# Fitting a minibinder's strands to a DUF4886 protein

Aromatic rings, small aliphatic side chains and exposed loops lie side by side at this site on a DUF4886 domain-containing protein from Pseudomonadota. The chemical problem for a binder is to cover that uneven, largely nonpolar surface without crowding it or leaving polar groups unpaired.

Target sequence: MIIADCSQCPIHPQLKPVFHRYARKQSEVVTAHGARPIFFMTWAYKDRPDMSAQLAEQYTLAGNDNDALVIPAGLAFAKAIARRPELEFYQPDKRHPSLIGTYLAACTTYAAVFKKSPVGNTYAAGIDPVTARFLQQTAQDTVQEYFGR

Starting binder, a 90-residue minibinder: NLKIAVAINVLYDPDEELKDGKAEYIFFFVLEKDDKMYPLALEGIFTEKRMFRFLSKALEIVDEGREEGLSLEEVAKKIEELFEEEEKEQ

All structures and binding effects described here were predicted by computer, and none was measured. Each candidate was built from and compared with the parent, the best design up to that point.

## 1. Ala5 to Ile

The binder's Ala5, in its first strand, rested against target Phe114. On a quick computed pass, editing it to Ile seemed to hurt binding. The candidate had no reliable bound pose, perhaps because a branched side chain needed more room than the alanine methyl. The parent stayed.

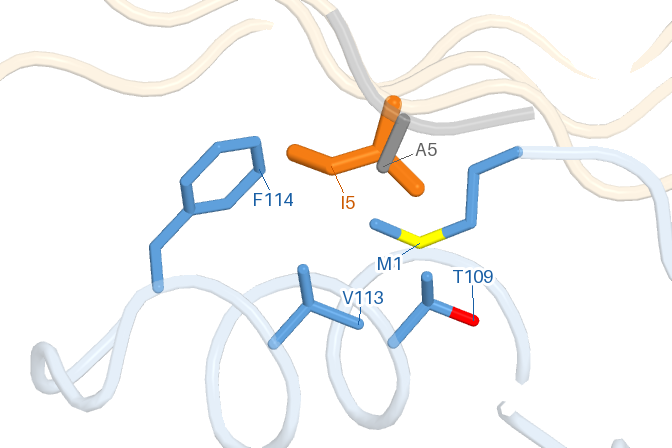
Ala5 to Ile, laid onto the parent's pose near target Thr109, Val113 and Phe114, with the old side chain gray, the new one orange and target residues blue. Here and below, any dashes link polar atoms that lie close in one sampled model; only those that persist from model to model count as bonds in the text.

## 2. Ala5 to Leu

Leu, which branches farther from the backbone than Ile, replaced the same alanine beside target Phe114. In silico, this edit was expected to lower affinity. Again no dependable pose emerged, suggesting that bulk mattered more than the branch point. Ala5 was retained.

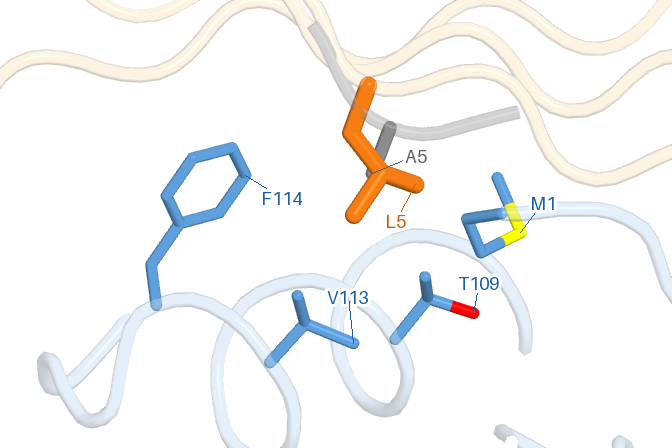
Ala5 to Leu, with target Met1, Thr109, Val113 and Phe114.

## 3. Ala41 to Leu

In the binder's third strand, Ala41 touched target Thr102. When Leu was introduced there, predicted binding held about steady. Leu41 found no partner beyond Thr102, while contacts with target Gln8, His12 and Pro97 lapsed elsewhere. The extra carbons apparently bought little, and the edit was dropped.

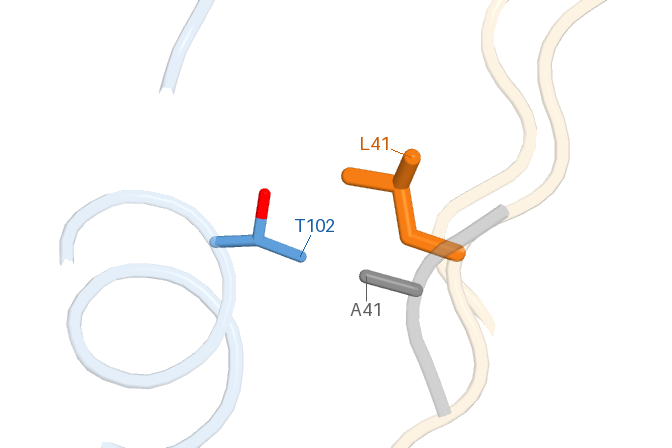
Ala41 to Leu, beside target Thr102.

## 4. Ile4 to Leu and Lys36 to Leu

The binder's Ile4, in the first strand, grazed target Phe114, and its Lys36, in the third, brushed target Tyr110 and Asn121. With both edited to Leu, the modelled interface bound about as before. Leu4 still only skimmed Phe114, and Leu36 lightly met target Asn121 and Thr122. Both positions seemed peripheral, and neither edit was kept.

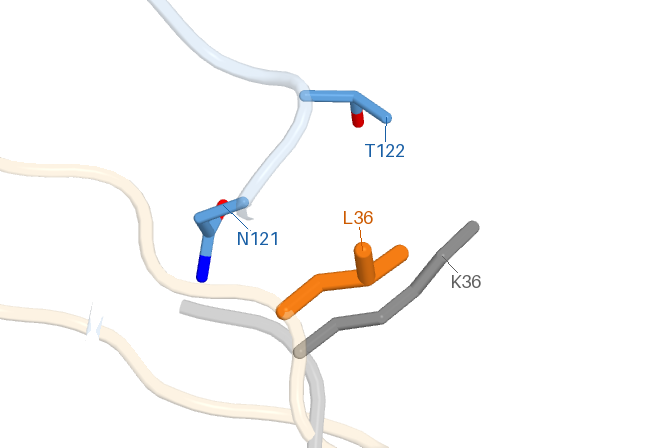
Lys36 to Leu, with target Asn121 and Thr122.

## 5. Ile26 to Leu

Ile26, in the binder's second strand, lay against target Pro97. A quick prediction for Leu looked binding-neutral. Leu26 kept Pro97 and also reached target Trp43, but rearranging a side chain of the same size probably buried little extra surface. The parent was unchanged.

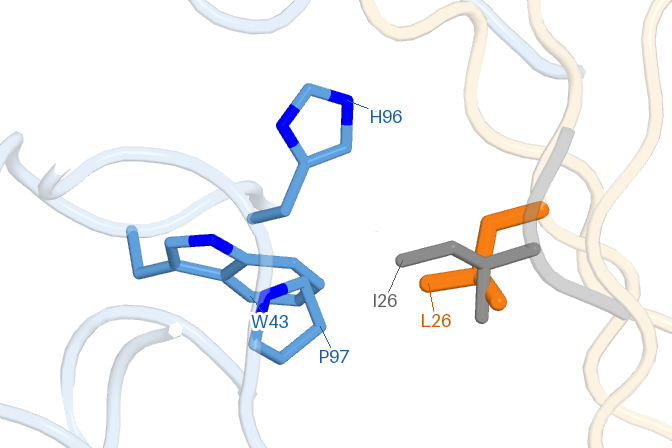
Ile26 to Leu, with target Trp43, His96 and Pro97.

## 6. Tyr38 to Ile

The binder's third-strand Tyr38 leaned on target Tyr123. In silico, Ile was not expected to alter affinity appreciably. Ile38 still met Tyr123, although the neighboring Met37 lost its backbone hydrogen bond to target Asn121. An aliphatic group could apparently stand in for the ring, but with no advantage, so Tyr38 remained.

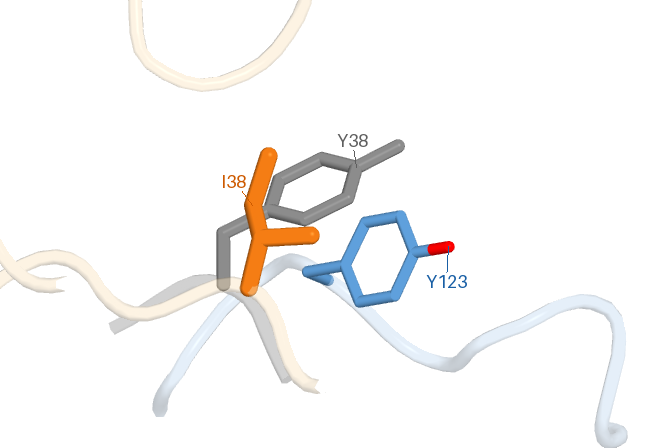
Tyr38 to Ile, beside target Tyr123.

## 7. Phe28 to Leu

Phe28, in the binder's second strand, sat among target Phe40, Trp43, Thr102 and Ala105. When it was edited to Leu, predicted binding improved.

Leu28 kept Phe40 and Ala105, gave up Trp43 and Thr102, and reached target Ala106. Contacts with target Gln8, His12 and Pro97 also disappeared elsewhere. A smaller, more flexible hydrophobe may have settled more comfortably against the alanines of the target helix. This candidate became the parent.

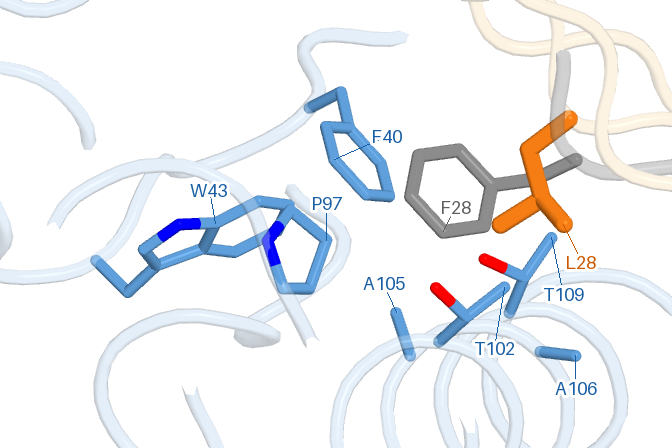
Phe28 to Leu, with target Phe40, Trp43, Thr102, Ala105 and Ala106.

## 8. Pro39 to Val

The binder's third-strand Pro39 now touched target Ala106 and Tyr123. For the Val variant, computed binding was little different. Val39 kept both partners and added a backbone hydrogen bond to Tyr123, plausibly using the amide hydrogen that proline lacks. That bond brought no evident benefit, and the edit was set aside.

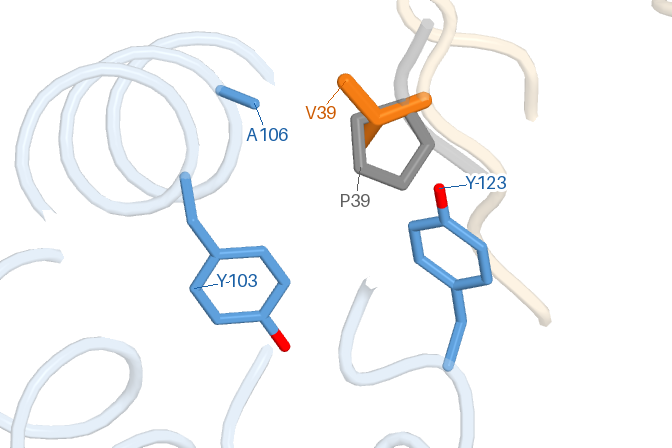
Pro39 to Val, with target Tyr103, Ala106 and Tyr123.

## 9. Met37 to His

Met37, in the binder's third strand, nestled among target Tyr103, Cys107, Tyr110 and Asn121, with a backbone hydrogen bond to Asn121. A quick computed look at His suggested severe harm to binding. No trustworthy pose was found. A rigid, polar imidazole was probably a poor substitute for a flexible thioether in this largely nonpolar pocket. Met37 stayed.

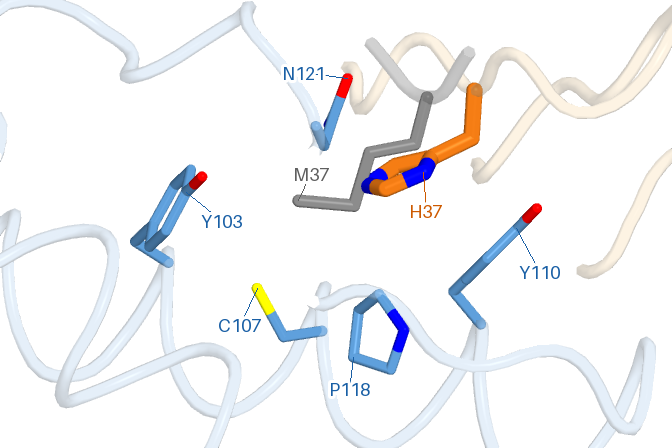
Met37 to His, with target Tyr103, Cys107, Tyr110 and Asn121.

## 10. Ile26 to Trp

In the current parent, the binder's Ile26 only grazed target His96. In silico, editing it to Trp was expected to raise affinity greatly.

Trp26 lay against target Phe40, Trp43 and Pro97. Its broad indole probably covered aromatic and proline surfaces that Ile or Leu could not span. The earlier Phe28 to Leu edit may have freed room near Trp43, though Trp26 was never tested alongside Phe28. The candidate became the new parent.

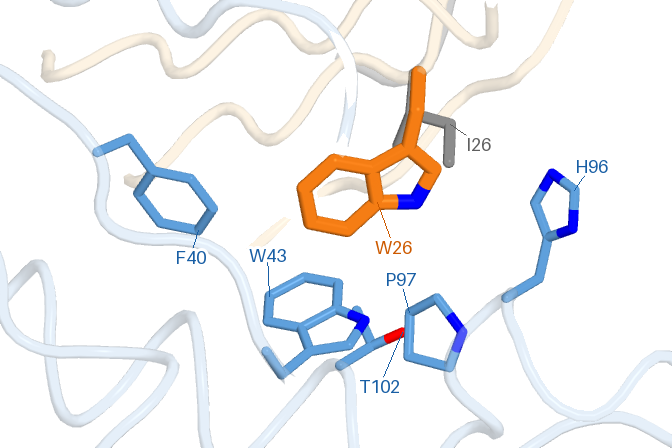
Ile26 to Trp, with target Phe40, Trp43, His96 and Pro97.

## 11. Leu28 to Tyr and Glu32 to Leu

Along the binder's second strand, Leu28 touched target Phe40, Ala105 and Ala106, while Glu32 lay on target Tyr110 and Phe114 and formed a salt bridge with target Lys116. When Tyr28 and Leu32 were introduced together, predicted binding declined steeply.

The pose became too uncertain to read. Tyr may have crowded the helix, and Leu could not pair with the lysine, but the paired test could not apportion blame. Both edits were discarded.

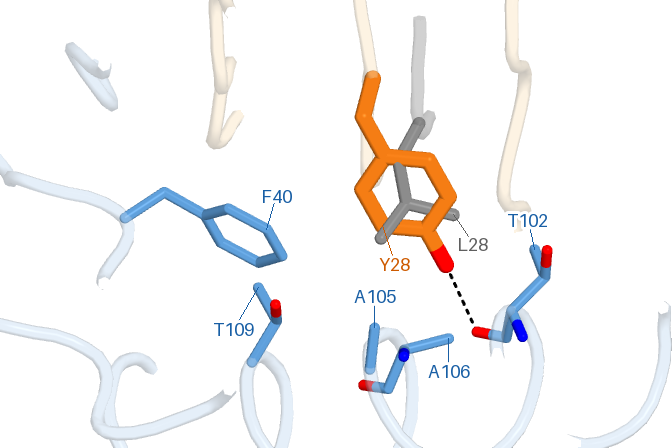
Leu28 to Tyr, with target Phe40, Thr102, Ala105, Ala106 and Thr109.

## 12. Ile8 to Val

The binder's first-strand Ile8 brushed target Ile2 through Asp5. For the Val variant, the modelled interface bound worse. Val8 packed against target Ala4 and made a backbone hydrogen bond with target Asp5, while binder Asp35 stopped packing against target Lys116. These mixed changes did not clearly explain the decline. Ile8 was kept.

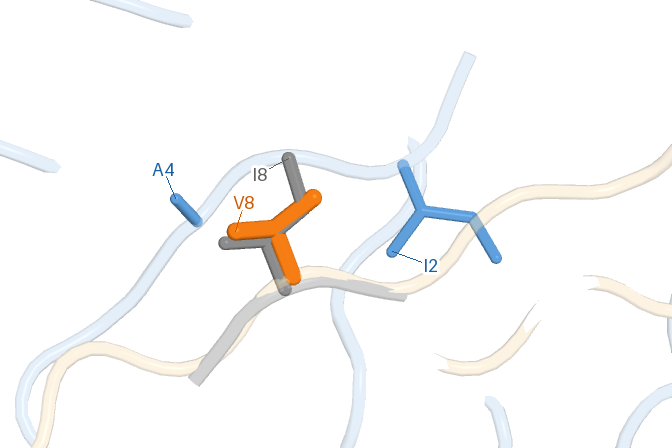
Ile8 to Val, with target Ile2 and Ala4.

## 13. Ile4 to Arg and Glu48 to Gln

The binder's Ile4 skimmed target Phe114, and Glu48, in its first helix, barely reached target Tyr22. On a quick computed pass, Arg4 with Gln48 seemed binding-neutral. Neither new side chain held a lasting contact with the target, so the altered charges probably lay too far out to matter. The parent stood.

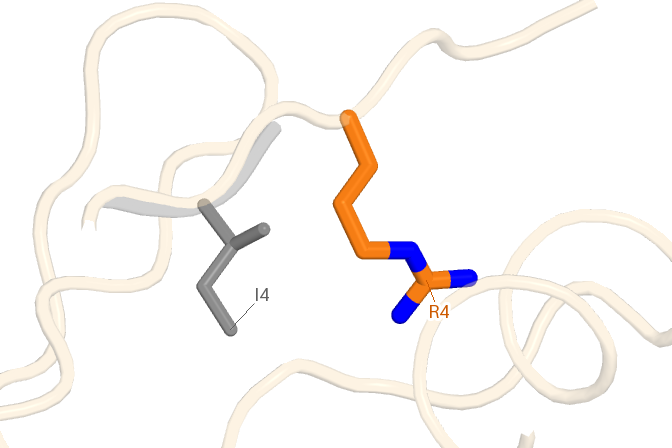
Ile4 to Arg, with the old binder laid onto the new pose and no target residue near enough to draw.

## 14. Val10 to Phe

Val10, in the binder's first strand, lightly touched target Ala4 through Ser7. In silico, Phe was expected to leave affinity about the same. Its ring lay on target Asp5 and Cys6, but this partly polar loop probably offered little reward for more hydrophobic surface. Val10 remained.

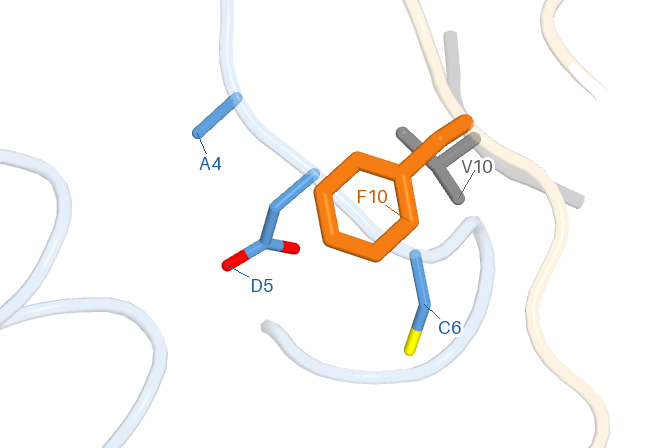
Val10 to Phe, with target Ala4, Asp5 and Cys6.

## 15. Tyr38 to Glu

The binder's Tyr38 still rested on target Tyr123. When Glu took its place, predicted binding declined. Glu38 also touched Tyr123, so the contact itself survived. Since Ile had been tolerated, the likely cost was placing a carboxylate against an aromatic ring. The edit was not carried forward.

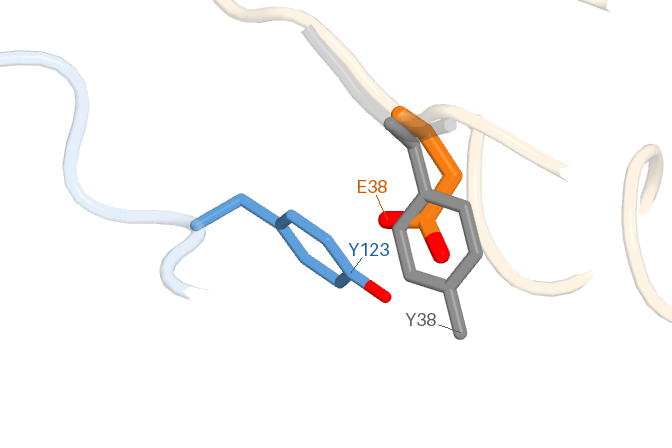
Tyr38 to Glu, beside target Tyr123.

## 16. Asp35 to Gly

Asp35, in the loop joining the binder's second and third strands, made backbone hydrogen bonds to target Tyr110 and Asn121, and both packed against and formed a salt bridge with target Lys116. For the Gly variant, computed binding was weaker.

The backbone bonds survived, but this position lost its hold on Lys116, and a new salt bridge from binder Asp13 to target Arg95 did not compensate. The missing charge pair, or a floppier loop, probably accounted for the decline. Asp35 stayed.

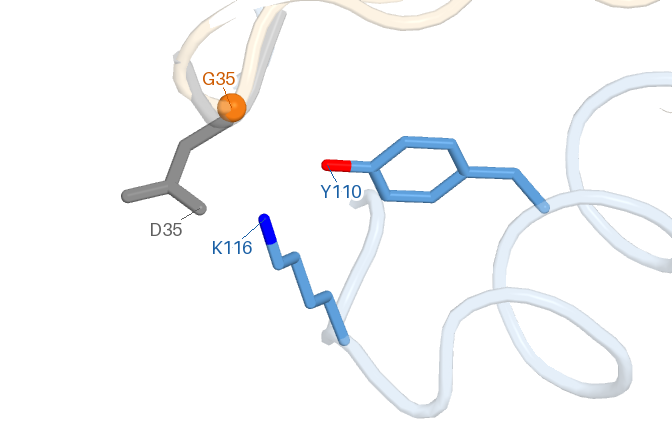
Asp35 to Gly, with target Tyr110 and Lys116.

## 17. Asn9 to Val and Pro39 to Met

The binder's first-strand Asn9 grazed target Asp5, Cys6, Ser7 and Thr42, while its Pro39 touched target Ala106 and Tyr123. A quick prediction for Val9 with Met39 suggested that the pair helped binding.

Val9 packed against target Phe40 and Thr42. Met39 kept proline's partners, extended to target Thr102 and Tyr103, and formed a backbone hydrogen bond with Tyr123. Val39 had made that bond without benefit, so added nonpolar packing was the likelier cause, though neither edit could be credited alone. Both entered the parent.

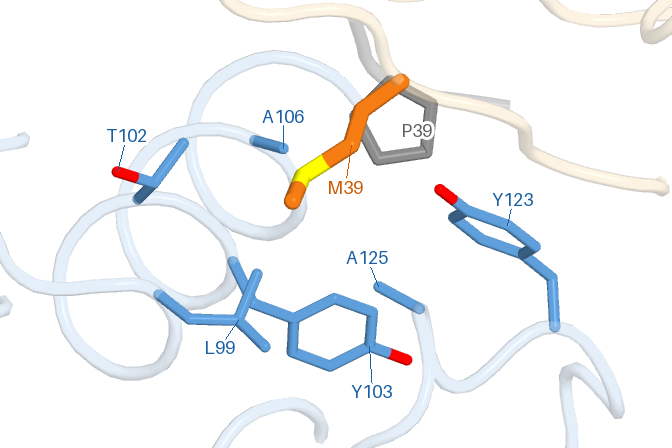
Pro39 to Met, with target Thr102, Tyr103, Ala106 and Tyr123.

## 18. Ala7 to Ile

Ala7, in the binder's first strand, touched target Phe40. In silico, Ile was not expected to shift affinity much. Ile7 additionally reached target Thr109, but binder Ala5 lost contact with target Val113, so gain and loss may have cancelled. The parent was retained.

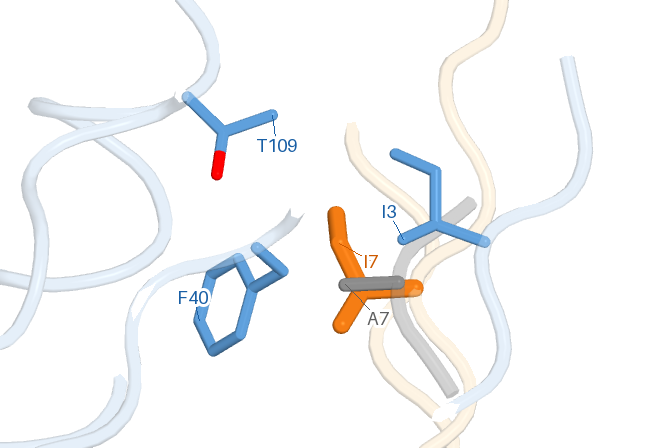
Ala7 to Ile, with target Ile3, Phe40 and Thr109.

## The resulting design

The best design was candidate 17, carrying Asn9 to Val, Ile26 to Trp, Phe28 to Leu and Pro39 to Met. It was predicted to bind far better than the starting design, with a confidently modelled interface.

Final binder: NLKIAVAIVVLYDPDEELKDGKAEYWFLFVLEKDDKMYMLALEGIFTEKRMFRFLSKALEIVDEGREEGLSLEEVAKKIEELFEEEEKEQ

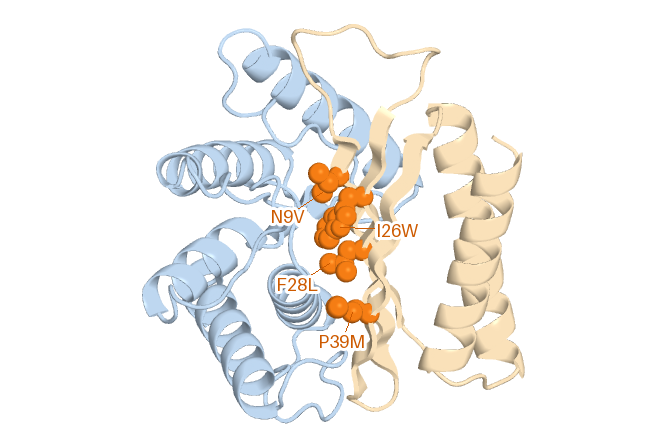
The whole final complex, with the target pale blue, the binder pale orange and the side chains that differ from the start as orange spheres.

## What this target wants from a binder

The predictions favored hydrophobic side chains sized to each patch. Binder position 26 did best with a broad aromatic against target Phe40, Trp43 and Pro97, whereas position 28 preferred Leu to Phe beside target Ala105 and Ala106. Binder Val30 and the flexible Met37 continued the cover over target Tyr110 and its neighbors. Val9 and Met39 were favored as a pair, reaching target Phe40 and Tyr103 respectively.

At the edge, the models favored keeping binder Asp35 paired with target Lys116, which binder Glu32 also engaged, although Glu32 was never tested alone. Backbone hydrogen bonds joined the binder's first strand to the target's N-terminal loop and its third strand to target Asn121 and Tyr123.

The predictions argued against bulk at binder position 5, shortening Ile8, His at 37, Glu at 38, Gly at 35, and Tyr28 combined with Leu32. Larger hydrophobes at 7, 10 and 41 brought no computed gain, so an added contact was not by itself a sign of a better design.